The starting design was a nanobody (VHH) against large ribosomal subunit protein bL21 from Actinomycetota, and it had no reliably predicted position on that target. All structures and effects on binding described here were computed by a structure prediction model, not measured.

Target sequence: MYAVIATGGKQVRVAEGQQVHVELLGLEQGASVDFTPVLVVDGDTVLATPTQLAGSKVSGRIVGSAAGPKINGFTYKRRTNQRRRYGHRQHYQVVEITSIAKG

Starting design: QLQLVESGGGLVQAGGSMRLSCAASGSIDNYWVGWHRQAPGKQRELVAAIRDSIGHNDDSVKGRFTISRDNTKNTVYLQMNSLKVEDTAVYYCARSDGRGGREFDYWGQGTQVTVSS

Folding the sequences together gives this model.
């Protein structure tokens, strides 16, 4: 069984035990996080409409943090104002998927 | 100014279910919207929060309460199942003061939930 969740403007396929990177949520490590799935697939069963997905839930917990790829590695190339800071990295929290429940 | 209006509270027997609604008069996109409760003689505590499609529940209600959002009605819901007497409280809806913020600035008036044994 797997689900698709929408996060960070992308759709991500997830299964129980998998880790996903989510933009910084501001929650503590160990906190419970739930995602509303846009699709659930369990063998031959596909839940894809809001009515079919009603009550479905993708559960996880925050298990760590990660720095993403450097987003604007050349942001400091501007001639006019010197390098005041390093390139900015997107920061993510790592969420481990603990369960996927059908409604 | 942003206004939050709670509804759906009332009296329910232990083991029962109830759904609270929080209607927002302004944008809640990219803000945490949280349900908080205050039982008699206790401090207000966060019960559940949602930001866009991402929800969080306090451990004391995990598995029993589900927070959700209807974007077409600009409304946040708290579905409360398997209610216990200790869930008796005034429930408040609130929005965070900033994107990703942990402080809540805009509060509703509250709705009473009473769970009888």
């Amino acid at each position: 069984m797997y689900a698709v969740i929408a996060t960070g403007g992308k759709q991500v396929r997830v299964a129980e035990g998998q880790q996903v990177h989510v933009e910084l949520l501001g929650l503590e490590q160990g906190a419970s996080v739930d995602f509303t799935p846009v699709l659930v697939v369990d063998g031959d069963t596909v839940l894809a409409t809001p009515t079919q997905l009603a009550g479905s839930k993708v559960s996880g917990r925050i298990v760590g943090s990660a720095a993403g790829p450097k987003i604007n590695g050349f942001t400091y190339k501007r001639r006019t104002n010197q390098r005041r800071r390093y390139g900015h990295r997107q920061h993510y929290q790592v969420v481990e998927i603990t369960s996927i429940a059908k409604g | 100014q942003l206004q939050l209006v709670e509804s759906g509270g009332g009296l329910v027997q232990a083991g029962g279910s109830m759904r609270l609604s929080c209607a927002a008069s302004g944008s809640i996109d990219n803000y945490w919207v949280g349900w908080h409760r205050q039982a008699p003689g206790k401090q207000r505590e966060l019960v559940a929060a949602i930001r866009d499609s991402i929800g969080h529940n306090d451990d004391s209600v995990k598995g029993r309460f589900t927070i959700s959002r209807d974007n077409t009605k600009n409304t946040v819901y708290l579905q409360m199942n398997s209610l216990k007497v200790e869930d008796t409280a005034v429930y408040y809806c609130a929005r965070s003061d900033g994107r990703g913020g942990r402080e809540f600035d805009y509060w509703g008036q509250g709705t009473q939930v009473t769970v009888s044994s």

Residues are numbered sequentially along each chain, not by an antibody scheme.

## Step 1: S to L at position 53

The swap was in the binder's CDR2, where S53 had no contacts that could be assigned. The variant showed improved predicted binding and became the working design. It took up a defined pose, with L53 resting against target T36 and their backbones hydrogen bonded. Serine has the same backbone groups, so the gain probably came from leucine's added nonpolar surface.

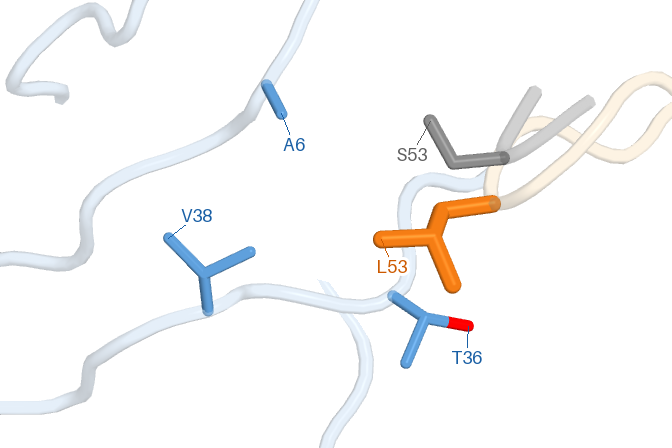
S to L at binder position 53, with the old side chain gray, the new one orange, and target A6, T36 and V38 blue. In every panel, a dashed line is a polar contact in that particular model; the text goes by what most predictions agree on, which may be fewer bonds.

## Step 2: L to F at position 53

Binder L53, which lay against target T36, was swapped for aromatic phenylalanine. Predicted binding was lower, and L53 stayed. The nanobody could no longer be placed reliably, perhaps because a rigid ring fitted poorly beside the paired backbones.

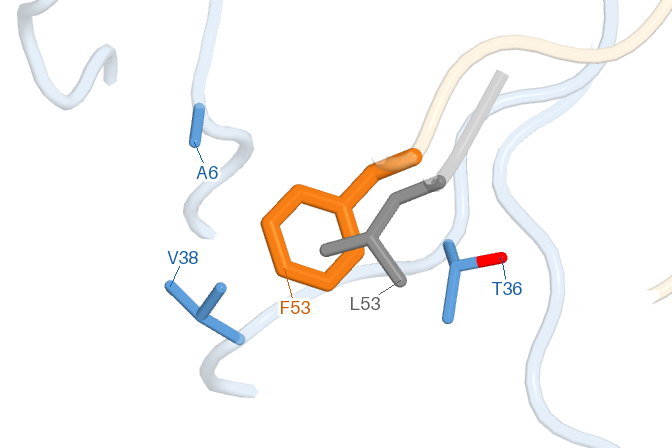
L to F at position 53, with target A6, T36 and V38.

## Step 3: R to N at position 51

R51 in CDR2 formed a salt bridge with target E23. Swapping it for asparagine was predicted to be strongly destabilizing for binding, and R51 stayed. No dependable pose emerged. Asparagine is short and neutral, so it probably could not complement the acidic E23.

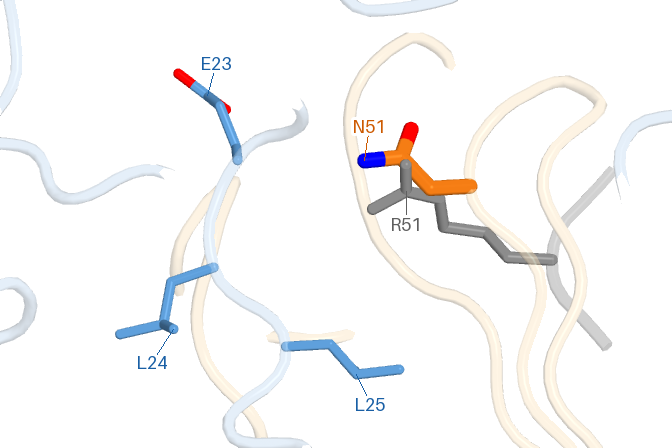
R to N at position 51, with target E23, L24 and L25.

## Step 4: L to I at position 53

This swap replaced the binder leucine touching target T36 with its isomer. The variant showed reduced predicted binding and was dropped. Its placement was uncertain. Isoleucine branches closer to the backbone, which suggests that shape mattered here as well as hydrophobicity.

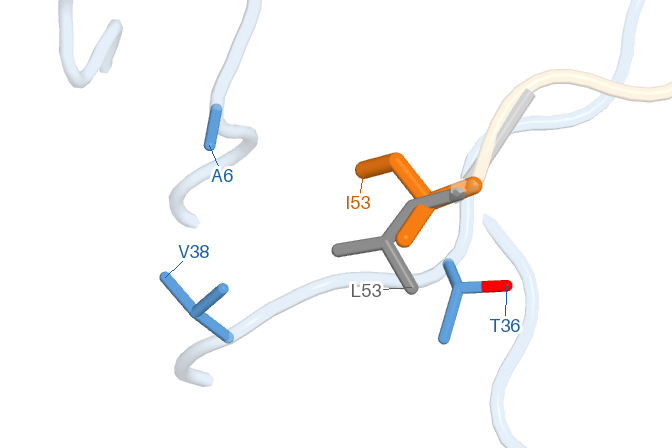
L to I at position 53, with target A6, T36 and V38.

## Step 5: G to Y at position 101

G101 in CDR3 only grazed target L25 and G26. With tyrosine there, predicted binding was about steady, and the working design kept glycine. Y101 lay against target G26 and L27, and binder R99 gained a salt bridge with target E23. The contacts do not explain why these additions brought no clear benefit.

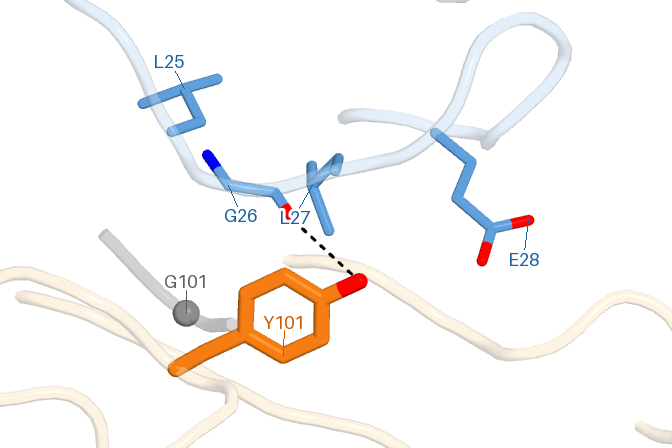
G to Y at position 101, with target L25, G26, L27 and E28.

## Step 6: R to Y at position 51

Tyrosine replaced the binder arginine paired with target E23. The computed verdict was a large loss of binding, and the swap was discarded. The model found no convincing pose. Tyrosine is long and can hydrogen bond, but that apparently did not make up for the missing charge.

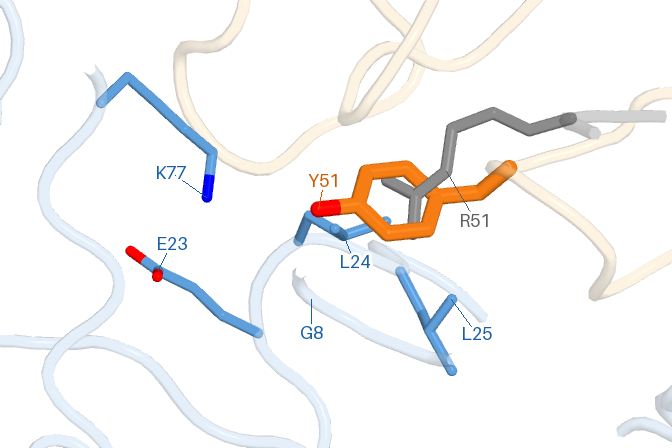
R to Y at position 51, with target G8, E23, L24, L25 and K77.

## Step 7: W to Y at position 32

W32 in CDR1 pressed against target L25 and hydrogen bonded to its backbone. The tyrosine variant showed greatly reduced predicted binding, so W32 stayed. The pose became uncertain, possibly because tyrosine's smaller ring and differently placed donor could not make both contacts at once.

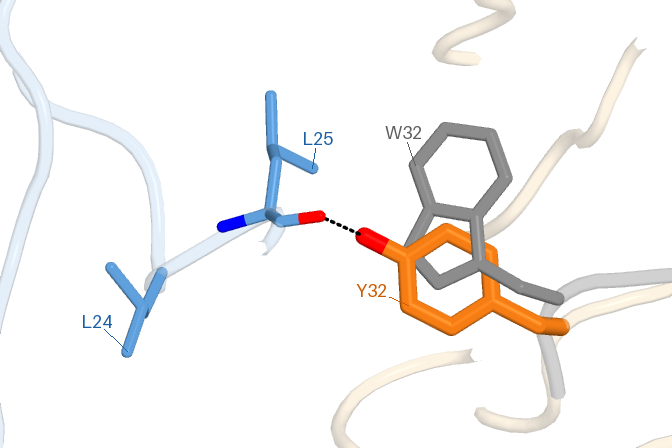
W to Y at position 32, with target L24 and L25.

## Step 8: W to F at position 32

Binder W32, with its two kinds of contact to target L25, was next swapped for phenylalanine. Predicted binding was much lower, and the variant was set aside. It had no reliable placement. Phenylalanine offers less surface and no side-chain donor, and either loss may have contributed.

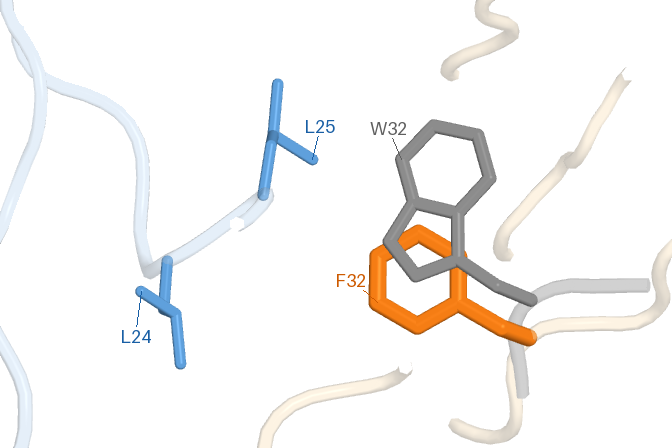
W to F at position 32, with target L24 and L25.

## Step 9: W to M at position 32

Flexible methionine replaced the binder tryptophan on target L25. The swap was predicted to be destabilizing, though less so than the aromatic swaps, and was not kept. Again the pose was unresolved. Methionine may adapt to L25 better than a small ring does, but it cannot supply the indole's hydrogen bond.

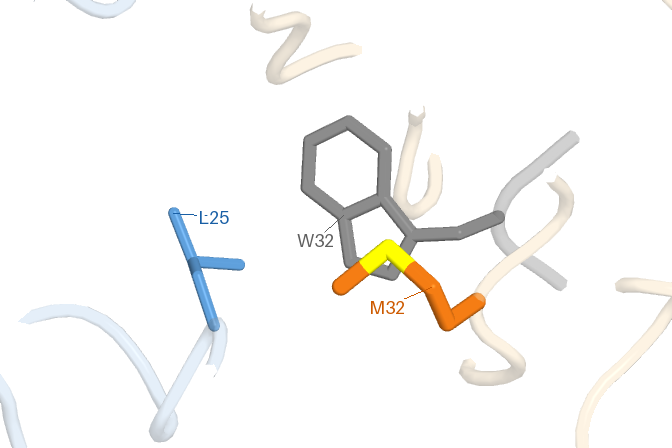
W to M at position 32, with target L25.

## Step 10: I to L at position 54

I54 in CDR2 sat against the hydrophobic target residues L25 and F35. The leucine variant showed reduced predicted binding, and I54 stayed. No trustworthy pose was available to inspect, but since the two residues match in size, this patch probably preferred isoleucine's branching.

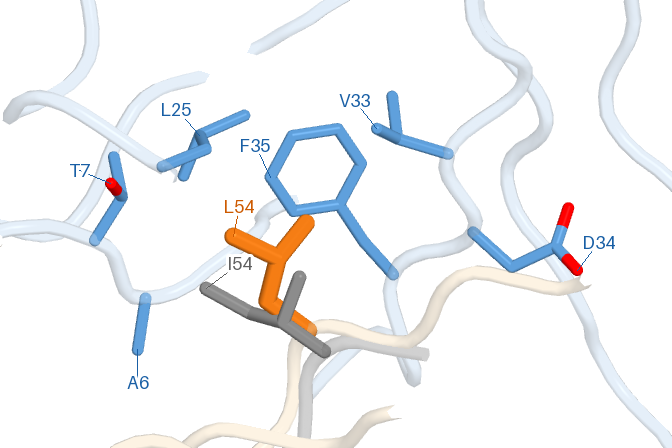
I to L at position 54, with target residues including L25, V33, D34 and F35.

## Step 11: R to H at position 51

Histidine took the place of binder R51, the salt-bridge partner of target E23. Modelled binding was far lower, and arginine was retained. The variant could not be positioned with confidence. Histidine is shorter and mostly uncharged at neutral pH, consistent with a need for positive charge here.

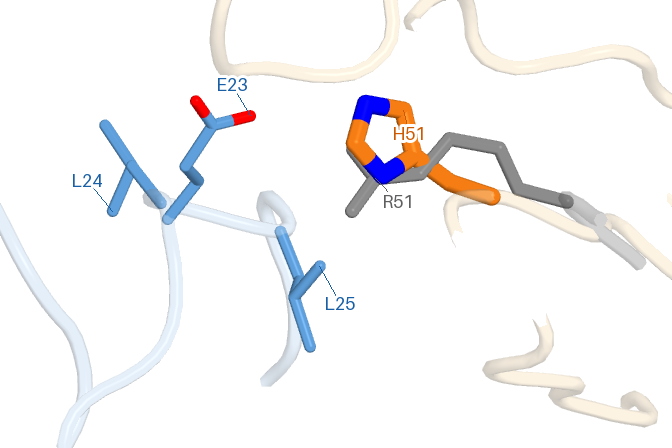
R to H at position 51, with target E23, L24 and L25.

## Step 12: L to W at position 53

Binder L53, next to target T36, was swapped for tryptophan. The prediction marked this as destabilizing for binding, and leucine stayed. The complex had no well-defined arrangement. As with phenylalanine, a bulky ring may have disturbed the backbone pairing.

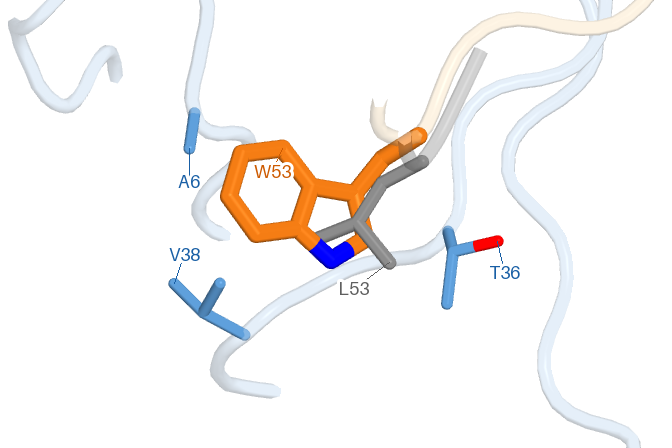
L to W at position 53, with target A6, T36 and V38.

## Step 13: R to K at position 51

Lysine replaced the binder arginine that bridged to target E23. The variant showed essentially unchanged predicted binding, and the working design kept R51. K51 made no persistent contact with the target. Since the neutral replacements all fared far worse, positive charge in this area may have mattered more than a fixed salt bridge.

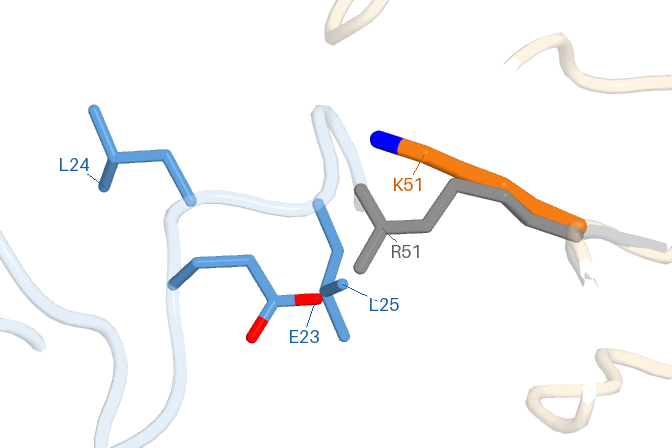
R to K at position 51, with target E23, L24 and L25.

## Step 14: I to R at position 54

Binder I54, in contact with target L25 and F35, was swapped for arginine. Predicted binding was much lower, and the swap was dropped. No credible pose remained, probably because burying a charge against this nonpolar patch was costly.

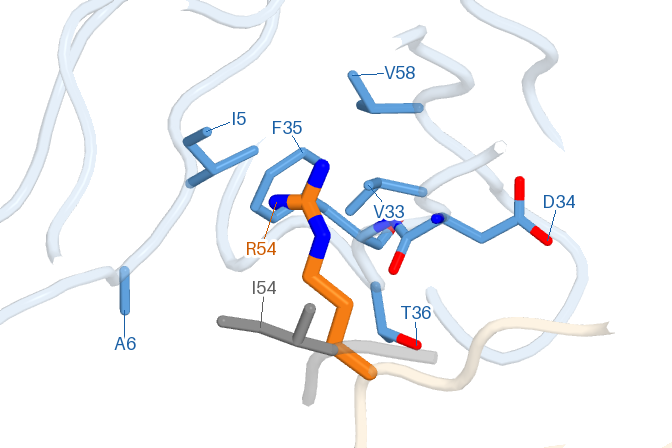
I to R at position 54, laid onto the earlier design's pose, with target residues including V33, D34, F35 and T36.

## Step 15: G to M at position 101

Methionine replaced binder G101, which lightly brushed target L25 and G26. The swap was predicted to be stabilizing for binding and entered the working design. M101 lay against target L27, and binder R99 gained a salt bridge with target E23. Tyrosine had produced that bridge too, so the difference may lie in how a flexible, nonpolar chain fitted against L27.

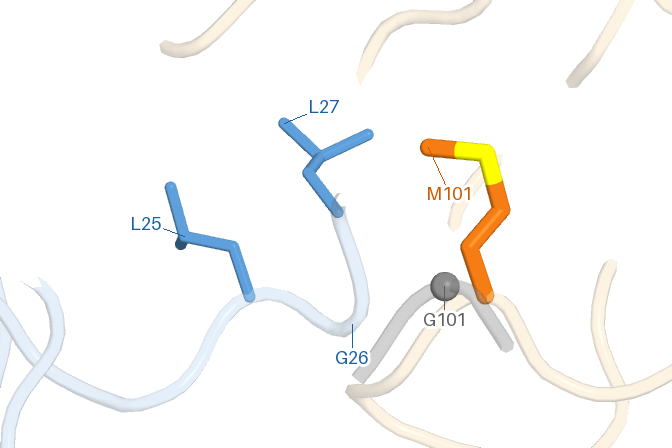
G to M at position 101, with target L25, G26 and L27.

## Step 16: G to I at position 100

G100 in CDR3 made only marginal contact with target L25. The isoleucine variant showed improved predicted binding and was carried forward. I100 rested on target L24, likely extending the hydrophobic contact along this target loop.

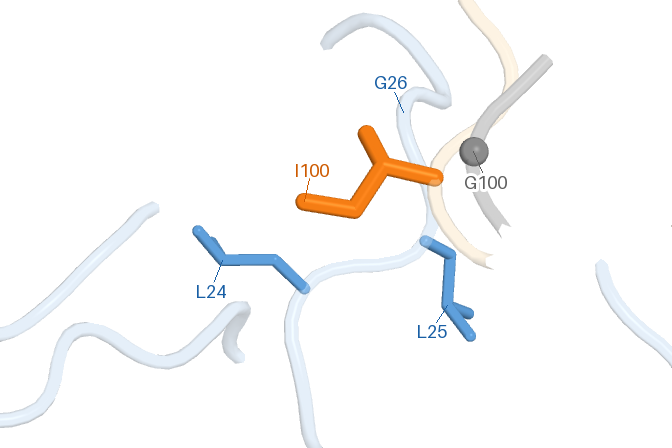
G to I at position 100, with target L24, L25 and G26.

## The resulting design

The best design combined L53, I100 and M101. Its predicted binding was far better than that of the start, and its interface was modelled with confidence.

Final sequence: QLQLVESGGGLVQAGGSMRLSCAASGSIDNYWVGWHRQAPGKQRELVAAIRDLIGHNDDSVKGRFTISRDNTKNTVYLQMNSLKVEDTAVYYCARSDGRIMREFDYWGQGTQVTVSS

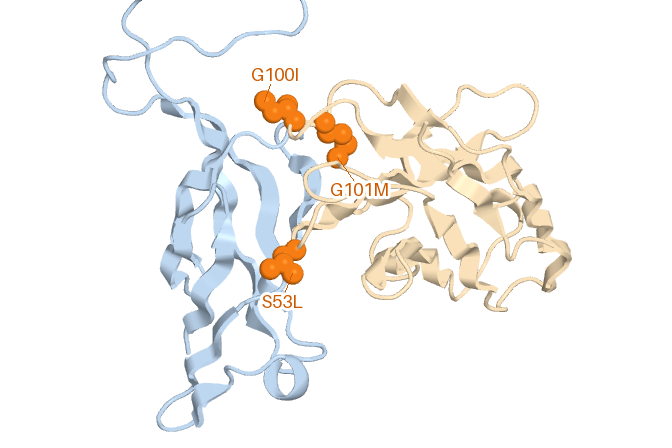
The whole final complex, with the target pale blue, the binder pale orange, and side chains that differ from the start as orange spheres.

## What this target wants

The predictions favored nonpolar cover for the target loop from L24 to L27. Binder I100 met L24, W32 and I54 met L25, and M101 met G26 and L27. In the final complex, W32 and M101 also hydrogen bonded to the L25 backbone, and I54 reached target F35. Beside the loop, target E23 was paired with positive charge from binder R51 and R99.

CDR2 followed the target from S32 to T36 through hydrogen bonds involving the backbone: binder L53 to T36, G55 to D34, and H56 and N57 to S32. H56 also touched target L27 and A31. In the framework, D59 formed a salt bridge with target R61, while K62 touched target S32 and brought a like charge near R61. Of these binder positions, only 53 was varied.

Overall, the predictions favored tryptophan at 32, arginine or lysine at 51, leucine at 53, isoleucine at 54 and 100, and methionine at 101. They argued against smaller side chains at 32, neutral ones at 51, serine or aromatic rings at 53, and arginine at 54. Even exchanging leucine and isoleucine at 53 or 54 lowered predicted binding.